# Notebook: a three-helix minibinder on a Legionella HPt domain

## The surface and the starting point

The surface to be covered was a mostly helical face of an HPt domain-containing protein from Legionella. HPt domains pass phosphoryl groups between signalling proteins.

Target: MNDVFTKPANLQLIHTLIETYFSNPSLPKNETVEKAPTSLGTDLPPTEAELFQLEQFALLDWEEGIKNCGGNESLLKEMLTLMISQELLSDLEQMKLAFSKQEFTTIEKIAHKIKGGCVYLGLTRIKYACQYVERYWKTGERKLFNQLYHQAVKTIEESCTYINDWLSKQ

Starting binder: MSSEKKLFAEFIEELQQVLEESGAGNEETIKKVFRIASRYIKKGNENFEHVIKLVLKVFLRRMAEKAEKEERESQ

Backbone model:
């Protein structure tokens, strides 16, 4: 670390720029309040049984992640490393805290965040696990929410173990 | 392909172009990178902002590593 990036003043500049450019509240909140176009609802499978068949989805769809990253393999590997070692662990911790407090709307928001990041990186099973949590909550139905929450937690934990092992063999 | 995945791929391509045209580790390059990221965040949703921040973390680390390597080679 030298010059521009390693000095405290330069790190402070980077931090300040992140706060300036990404803390702007002008981003619209897309709230889609739609009737379900399928039997269970928007972005949900046709049946309740299919909510729990995540094995059909890959833990890592490498080809999709590579395509989304413009063919940049090293970028995707570094993003996966950050996701499983920092972002997902933090989000999982917050989800578990919210669940213990019965703050289920908070879980919906966290699941939405996780879904969005995972879809770009080829983390398909996590993406669907979190999509089902978020979208089921939005239907107003509550019967299966606890099961979907626990499925998402398990899927995230299994995916992190899998991706960490996968990365170690690259 | 979804419009958000297309926007993400465009963001990655534009960011890579800036880094190829500019030297790593200078303030102007950092400002261009953040300006590009801000523009794309305004085009997407909050999930898009999250993934762009991850990309920025990766690129900032790469820029620091490149600057360190260039200094060693100039020794």
């Amino acid at each position: 670390m030298n010059d521009v990036f390693t000095k405290p003043a330069n790190l402070q500049l980077i931090h300040t720029l992140i706060e300036t450019y990404f803390s702007n509240p002008s981003l619209p909140k897309n709230e889609t309040v739609e009737k379900a176009p399928t039997s269970l609802g928007t972005d949900l499978p046709p049946t309740e049984a299919e909510l729990f068949q995540l094995e059909q989805f890959a833990l890592l769809d490498w080809e999709e992640g590579i395509k989304n990253c413009g063919g940049n393999e090293s970028l995707l590997k570094e993003m996966l490393t950050l996701m499983i070692s920092q972002e997902l662990l933090s989000d999982l911790e917050q989800m578990k805290l919210a669940f213990s407090k019965q703050e289920f709307t908070t879980i919906e928001k966290i699941a939405h965040k996780i879904k969005g990041g995972c879809v770009y990186l080829g983390l398909t099973r996590i993406k669907y696990a979190c999509q089902y949590v978020e979208r089921y909550w939005k239907t107003g139905e509550r019967k299966l929410f606890n099961q979907l929450y626990h499925q998402a937690v398990k899927t995230i934990e299994e995916s992190c173990t899998y991706i960490n092992d996968w990365l170690s063999k690259q | 392909m979804s419009s958000e995945k297309k926007l993400f791929a465009e963001f990655i391509e534009e960011l890579q172009q800036v880094l190829e045209e500019s030297g790593a580790g200078n303030e102007e390059t950092i400002k261009k990178v953040f300006r590009i990221a801000s523009r794309y965040i305004k085009k997407g949703n909050e999930n898009f902002e999250h993934v762009i921040k991850l990309v920025l973390k990766v690129f900032l680390r790469r820029m620091a590593e490149k600057a360190e390597k260039e200094e060693r080679e100039s020794q």

Much of this target face is greasy. Leu13, Ile14, Leu17, Ile18, Tyr21 and Phe22 form one nonpolar stretch, and Leu75 and Met79 form another, with Tyr120 exposed nearby. Charged and polar groups lie among them, including Glu64, Asn68, Glu78, Glu87, His112 and Lys113.

The 75-residue starting binder met this face with three helices. Helix 1 lay near the target's Asn68 and Tyr120, helix 2 pressed Phe34 among Leu17, Ile18, Tyr21 and Phe22, and the long helix 3 supplied most of the remaining contacts.

Both the interfaces and the judgments of binding came from computer models, not from the bench. Whether any of these designs really binds is unknown.

Each candidate below was compared with the incumbent, the best design up to that point.

## K5E with L15V

It seemed that K5E with L15V, placed in the incumbent, was inconsequential for predicted binding, so the incumbent stayed. Both positions are in helix 1. Lys5 had formed a salt bridge with the target's Glu64 and packed on Asn68 and Tyr120. Glu5 kept only Asn68 and put a like charge near Glu64. Residue 15 had no steady target contact before or after. The contacts did not explain why losing the salt bridge carried no visible cost.

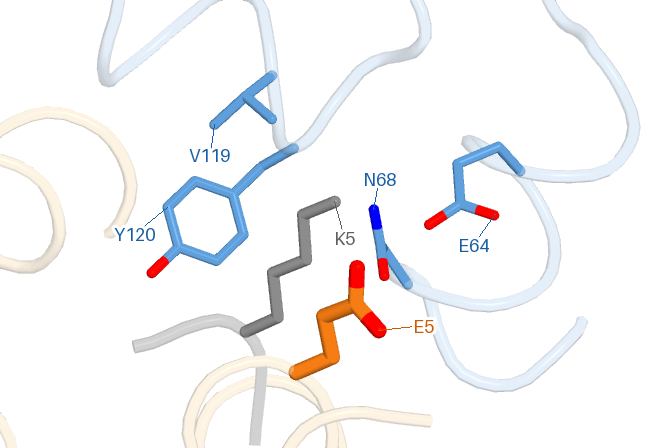
Close-up of K5E, with the old side chain in gray, the new one in orange and the target's Glu64, Asn68, Val119 and Tyr120 in blue. Here and below, any dashes link polar atoms that lie close in one sampled model; a bond that most other predictions lack is treated as absent in the text.

## E4G with K5Q

Flagging E4G with K5Q: predicted to be probably tighter than the incumbent, and carried forward as the new one. At the start of helix 1, residue 4 only grazed the target's Tyr120, as glutamate or as glycine. Lys5 gave up its salt bridge with Glu64, while Gln5 hydrogen-bonded to both Glu64 and Asn68. A plausible reason is that a neutral, polar amide suits this mixed pair of neighbors, though the two mutations were not separated.

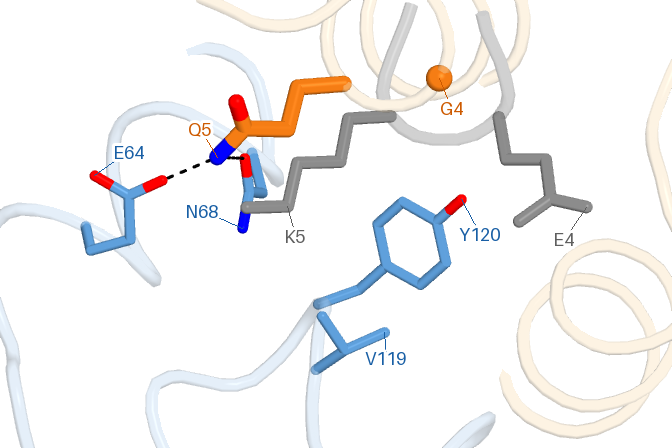
Close-up of K5Q and E4G, with the target's Glu64, Asn68, Val119 and Tyr120.

## G4V with R62L

With G4V and R62L, predicted binding came out far weaker than for the incumbent, which was kept. Gly4 had made only slight contact with the target's Tyr120. Arg62, in helix 3, had hydrogen-bonded to Ser74 and formed a salt bridge with Glu78. The model gave no reliable placement for the candidate, so its new contacts could not be read. Leucine has no charge to offer Glu78, which may have contributed.

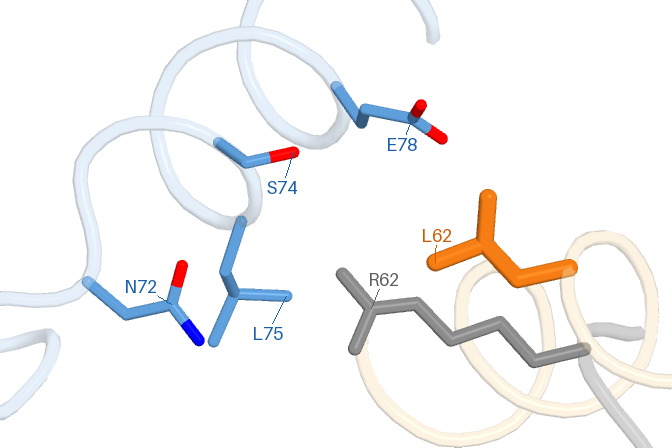
Close-up of R62L, with the target's Asn72, Ser74, Leu75 and Glu78.

## G25N with R62I

It seemed that G25N with R62I was unfavorable to predicted binding when placed in the incumbent, which remained in place. Gly25, in the loop before helix 2, had shared a backbone-to-backbone hydrogen bond with the target's Ala9; Asn25 had no steady contact. Ile62 likewise held nothing steadily, where Arg62 had engaged Ser74 and Glu78. The binder also shifted on the target. Loss of the positive charge at 62 is a likely factor, but the loop change may have mattered too.

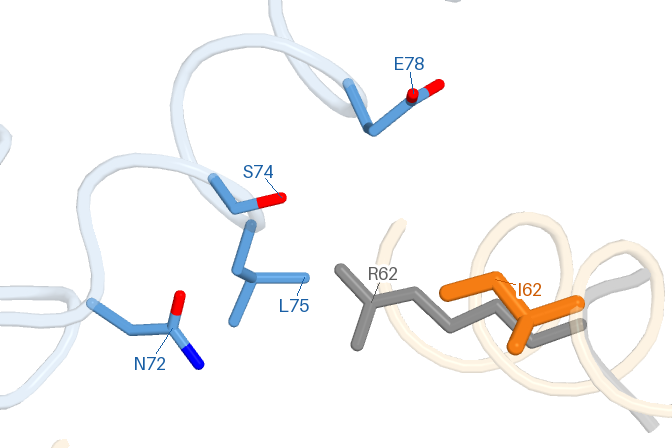
Close-up of R62I, with the target's Asn72, Ser74, Leu75 and Glu78.

## N26A with R62M

Flagging N26A with R62M: probably much looser than the incumbent by prediction, and not adopted. Asn26, in the same loop, had lightly touched the target's Lys7 and Ala9. Arg62 had its hydrogen bond to Ser74 and salt bridge with Glu78. No dependable pose emerged, so the contacts of Ala26 and Met62 are unknown. Methionine is long but uncharged, so it could not have replaced the salt bridge.

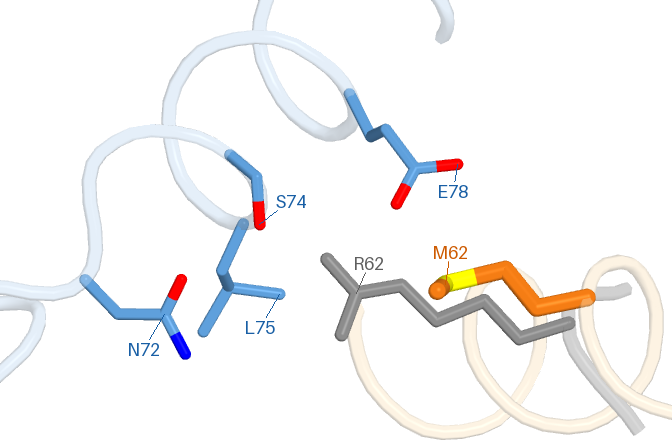
Close-up of R62M, with the variant laid onto the earlier design's pose beside the target's Asn72, Ser74, Leu75 and Glu78.

## R62S

With R62S alone, predicted binding came out weaker than for the incumbent, which stayed. This candidate isolated the helix 3 position. Ser62 had no steady target contact, whereas Arg62 had held Ser74 and Glu78. The pose shifted, and the binder's Leu56 lost its packing on the target's Phe22. The simplest inference is that a short, neutral side chain could not replace arginine's charge beside Glu78.

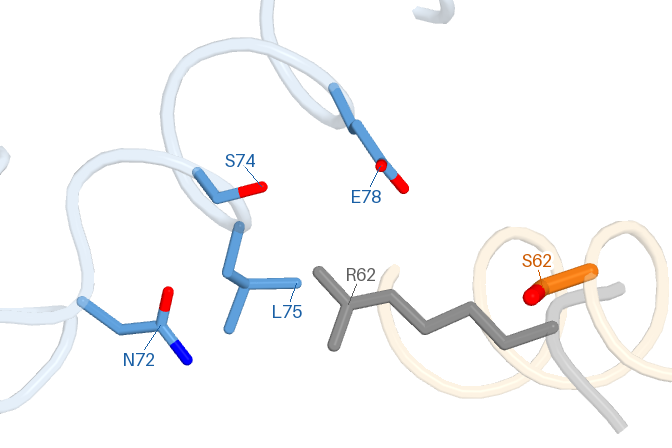
Close-up of R62S, with the target's Asn72, Ser74, Leu75 and Glu78.

## A9V

It seemed that A9V, placed in the incumbent, was favorable to predicted binding, and it became part of the new incumbent. Ala9, in helix 1, had only brushed the target's Lys67 and Asn68. Val9 packed against Gly70 instead. Nearby, the binder's Ile12 gained contact with Cys69, and in helix 3 Lys57 gained a hydrogen bond to His15. The larger nonpolar side chain probably helped by covering more surface.

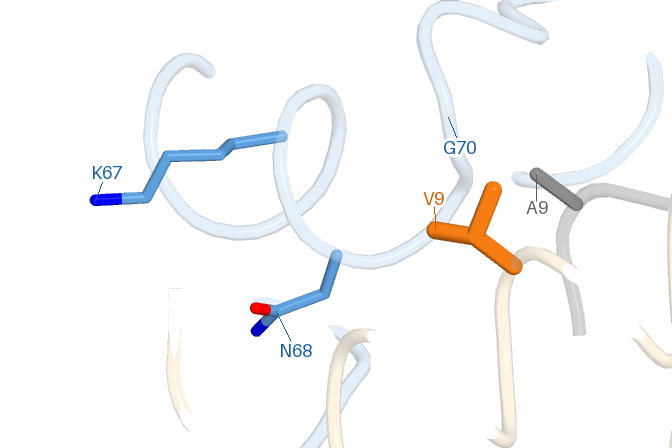
Close-up of A9V, with the target's Lys67, Asn68 and Gly70.

## F8I with N45I

Flagging F8I with N45I: predicted to be probably looser than the incumbent, which was retained. Phe8, in helix 1, had packed on the target's Asn68, Cys69 and Tyr120, but Ile8 only skimmed Asn68. Residue 45, in the loop before helix 3, had no steady contact either way. New salt bridges from the binder's Lys53 to Glu87 and Lys57 to Glu19 did not offset the change. Loss of the aromatic ring near Tyr120 is a reasonable suspect.

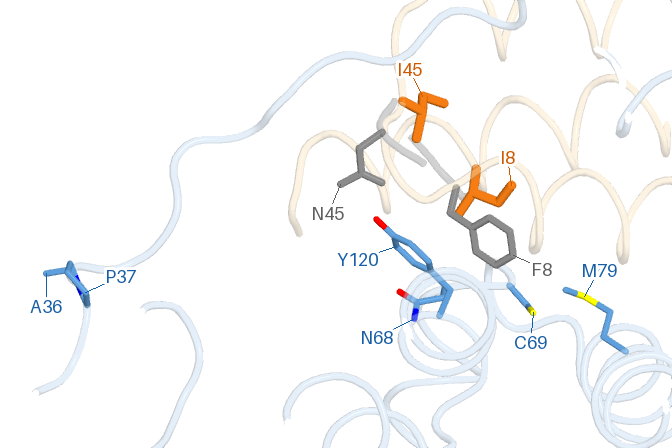
Close-up of F8I and N45I, with the target's Ala36, Pro37, Asn68, Cys69, Met79 and Tyr120.

## V55A

With V55A, predicted binding came out about equal to the incumbent, so nothing was carried forward. Val55, in helix 3, had packed on the target's Met79, and Ala55 did the same. Elsewhere, Ile12 lost its contact with Cys69. Since Met79 was still touched, the smaller nonpolar side chain was apparently sufficient here.

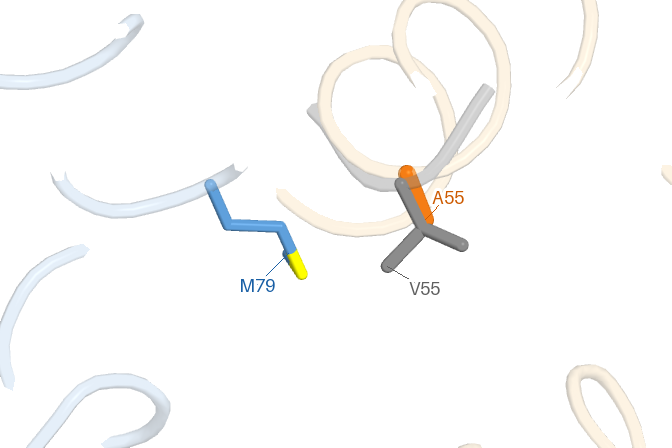
Close-up of V55A, with the target's Met79.

## F48V with V55W

It seemed that F48V with V55W was strongly unfavorable to predicted binding when placed in the incumbent, which was kept. Both positions are in helix 3. Val48 still packed on the target's Tyr120, as Phe48 had. Trp55 kept Met79 and added Leu75. Yet the pose shifted: Val9 lost Gly70, and Phe34 lost Ile18 and Phe22. The bulk of tryptophan may have been hard to accommodate, although the pair leaves the blame unsettled.

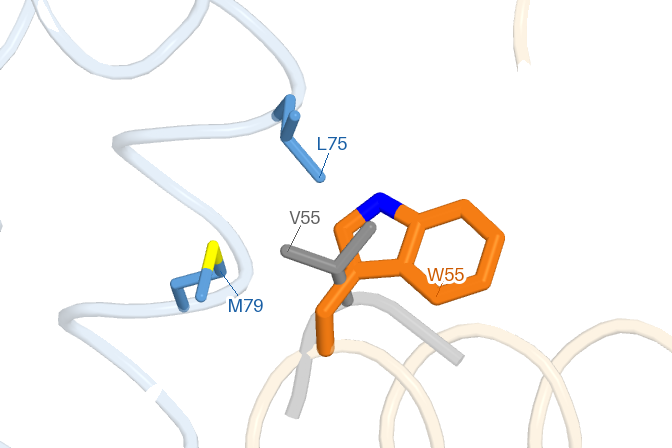
Close-up of V55W, with the target's Leu75 and Met79.

## H50F with R62M

Flagging H50F with R62M: probably looser than the incumbent by prediction, and set aside. In helix 3, His50 had packed on the target's Lys113, Gly116 and Gly117. Phe50 kept Lys113 and Gly117 and added Met83 and Glu87. Met62, however, held nothing steadily in place of Arg62's contacts with Ser74 and Glu78. The pose shifted, and Phe34 lost Ile18 and Phe22. The missing charge at 62 could account for the drop, leaving the effect of H50F itself unclear.

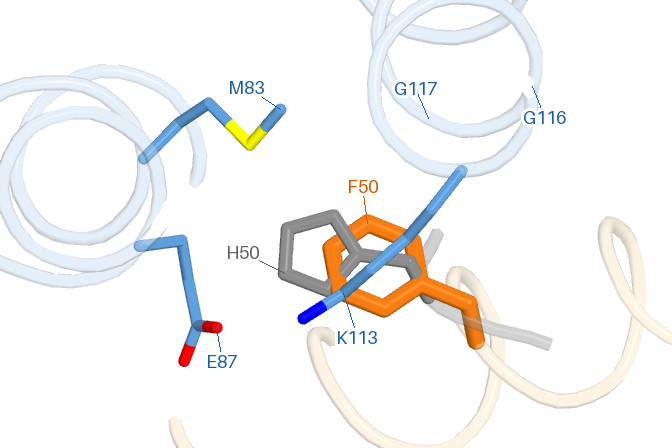
Close-up of H50F, with the target's Met83, Glu87, Lys113, Gly116 and Gly117.

## F48V with H50F

With F48V and H50F, predicted binding came out far stronger than for the incumbent, and this candidate replaced it. Phe50 again packed on the target's Met83, Glu87, Lys113 and Gly117, while Val48 touched Tyr120 only lightly. After a shift in pose, Gly4 made a backbone hydrogen bond to Tyr120 and Leu54 reached Leu121. Val9's contact with Gly70 was lost. Phenylalanine's nonpolar ring probably suits Met83 better than histidine, but the gain belongs to the pair.

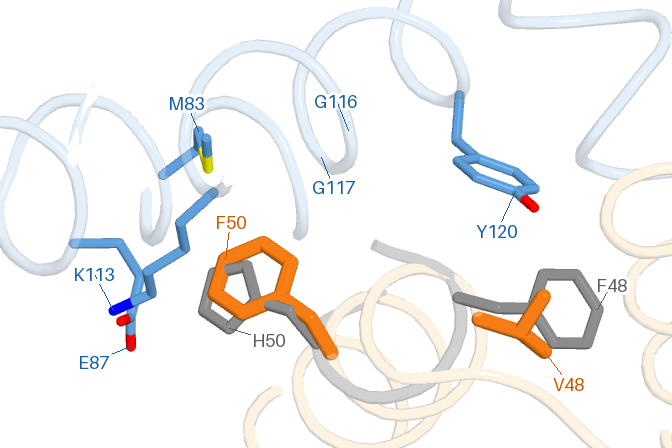
Close-up of H50F and F48V, with the target's Met83, Glu87, Lys113, Gly116, Gly117 and Tyr120.

## E46A with V58E

It seemed that E46A with V58E was strongly unfavorable to predicted binding in the incumbent, which stood. Both residues are in helix 3. Glu46 had lightly touched the target's Pro28 and Lys29, while Val58 had packed on Leu75, Glu78 and Met79. The candidate had no trustworthy pose, so its contacts were unreadable. Putting a negative charge where valine had met nonpolar residues and Glu78 is a likely source of trouble.

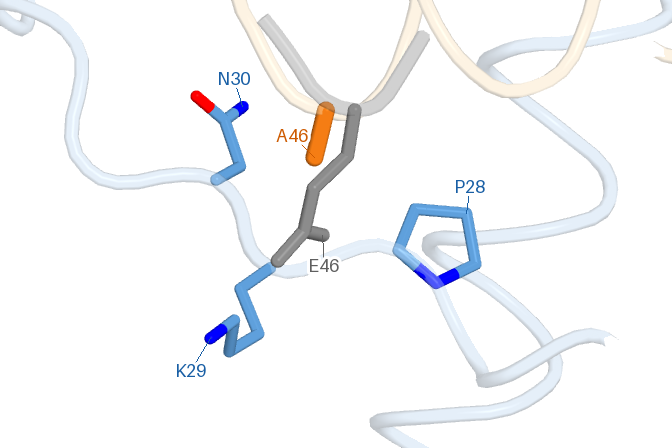
Close-up of E46A, with the target's Pro28, Lys29 and Asn30.

## F8Q with K57R

Flagging F8Q with K57R: predicted to be probably much looser than the incumbent, which was retained. Gln8 still packed on the target's Asn68 and Tyr120, and its side chain hydrogen-bonded to Asn68's backbone. In helix 3, Arg57 kept Lys57's packing on Phe22 and salt bridge with Glu87, adding Leu82 and Gln86. These local contacts looked fuller, so they do not explain the large drop. Loss of the ring at position 8 may have contributed.

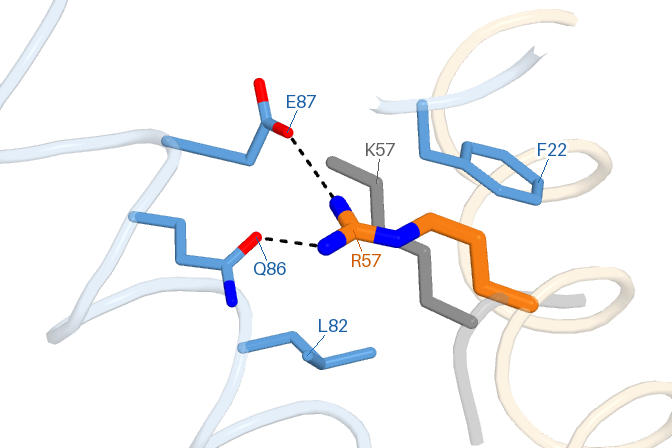
Close-up of K57R, with the target's Phe22, Leu82, Gln86 and Glu87.

## E49M

With E49M, predicted binding came out weaker than for the incumbent, and the mutation was dropped. Residue 49, in helix 3, only grazed the target's Ser26, as glutamate or as methionine. Elsewhere, Leu54 lost Leu121, while Met1 gained Lys67 and Leu60 gained Ile18. These mixed changes gave no clear reason for the decline.

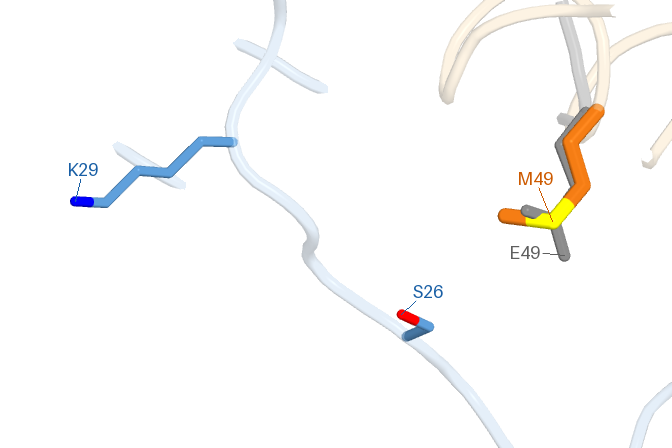
Close-up of E49M, with the target's Ser26 and Lys29.

## M1Q with V58L

It seemed that M1Q with V58L was strongly unfavorable to predicted binding when placed in the incumbent, which stayed. At the binder's flexible start, Met1 had no steady contact, while Gln1 packed on the target's Lys67. In helix 3, Leu58 kept Glu78 and Met79 but exchanged Leu75 for Leu82. Leu54 lost Met83 and Leu121. Leucine's extra size may have disturbed the fit, though M1Q was not tested apart.

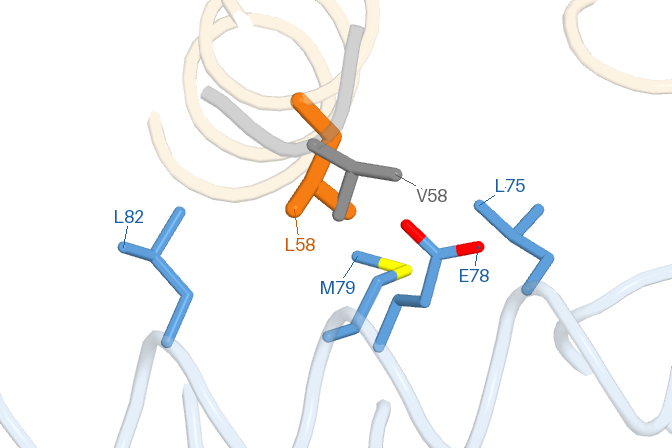
Close-up of V58L, with the target's Leu75, Glu78, Met79 and Leu82.

## V51A with L54A

Flagging V51A with L54A: probably much looser than the incumbent by prediction, and not carried forward. Both sit in helix 3. Ala51 still packed on the target's Tyr120. Leu54 had packed on Met79, Met83 and Leu121, but Ala54 only skimmed Met79 and Leu82. Phe50 also lost Met83, Glu87 and Gly117. The likely cost was lost nonpolar surface, most visibly at position 54.

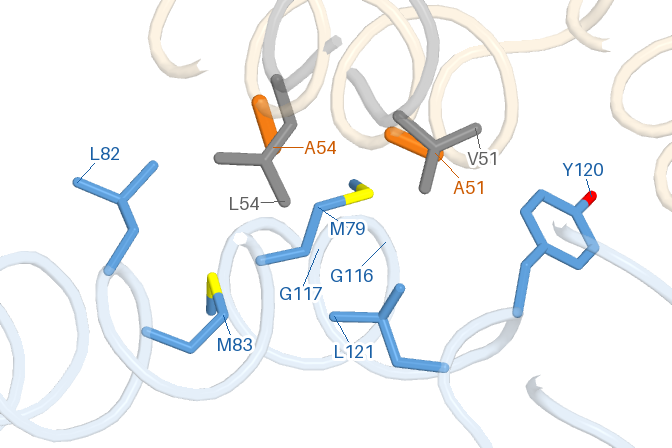
Close-up of L54A and V51A, with the target's Met79, Leu82, Met83, Gly116, Gly117, Tyr120 and Leu121.

## V48F with E70L

With V48F and E70L, predicted binding came out far weaker than for the incumbent, which was kept. Phe48 regained firm packing on the target's Tyr120. Near the end of helix 3, Glu70 had lightly touched Lys7, and Leu70 had no steady contact. The pose shifted, costing Gly4's backbone hydrogen bond to Tyr120 and Leu54's contacts with Met83 and Leu121. The larger side chain at 48 may have disfavored the earlier arrangement, but E70L could also have contributed.

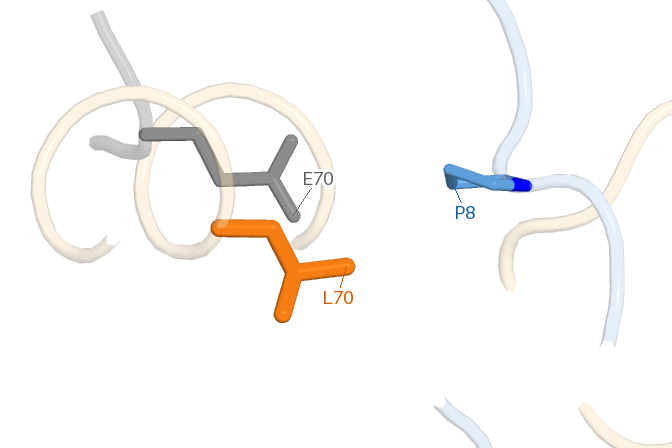
Close-up of E70L, with the old binder laid onto the new pose beside the target's Pro8.

## The final design

The last incumbent was the best overall. It carried E4G, K5Q, A9V, F48V and H50F, and was predicted to bind far more strongly than the starting binder.

Final binder: MSSGQKLFVEFIEELQQVLEESGAGNEETIKKVFRIASRYIKKGNENVEFVIKLVLKVFLRRMAEKAEKEERESQ

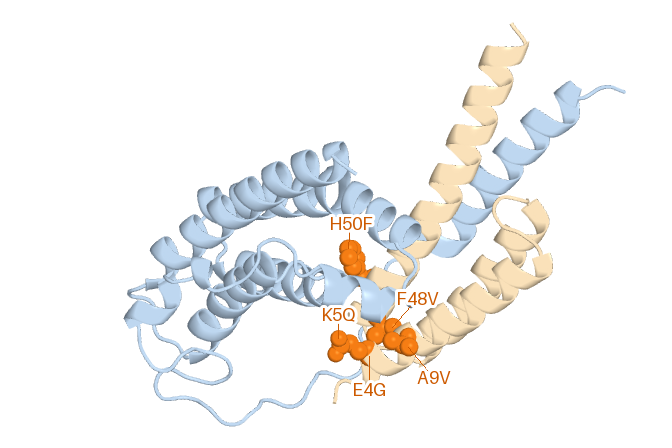
The whole final complex, with the target in pale blue, the binder in pale orange and the side chains that differ from the start as orange spheres.

## What this target wants from a binder

The predictions favor a nonpolar helical core with a few well-placed polar partners. Arginine at position 62 has the clearest case: serine alone weakened predicted binding, and every candidate with leucine, isoleucine or methionine there also fared worse. A positive charge facing the target's Glu78 is worth keeping.

In helix 1, the predictions favor phenylalanine at 8, near Asn68 and Tyr120, and valine rather than alanine at 9. Glutamine at 5 came with a gain and can engage Glu64 and Asn68, but its share was not separated from E4G.

In helix 3, leucine at 54 appears valuable for reaching Met79, Met83 and Leu121. Valine at 58 suits the space around Leu75 and Met79; both the charged and the larger replacement came in losing pairs. Phenylalanine at 50 looks promising beside Met83 and Lys113, especially with valine at 48. Position 55 tolerated alanine, while tryptophan there appeared only in a losing pair.

The main things to avoid are neutral replacements for Arg62, an acidic group at 58, and trimming Leu54. Glu49 is also best left alone, although its contacts do not show why. Where mutations were tested only in pairs, these remain leads rather than settled rules.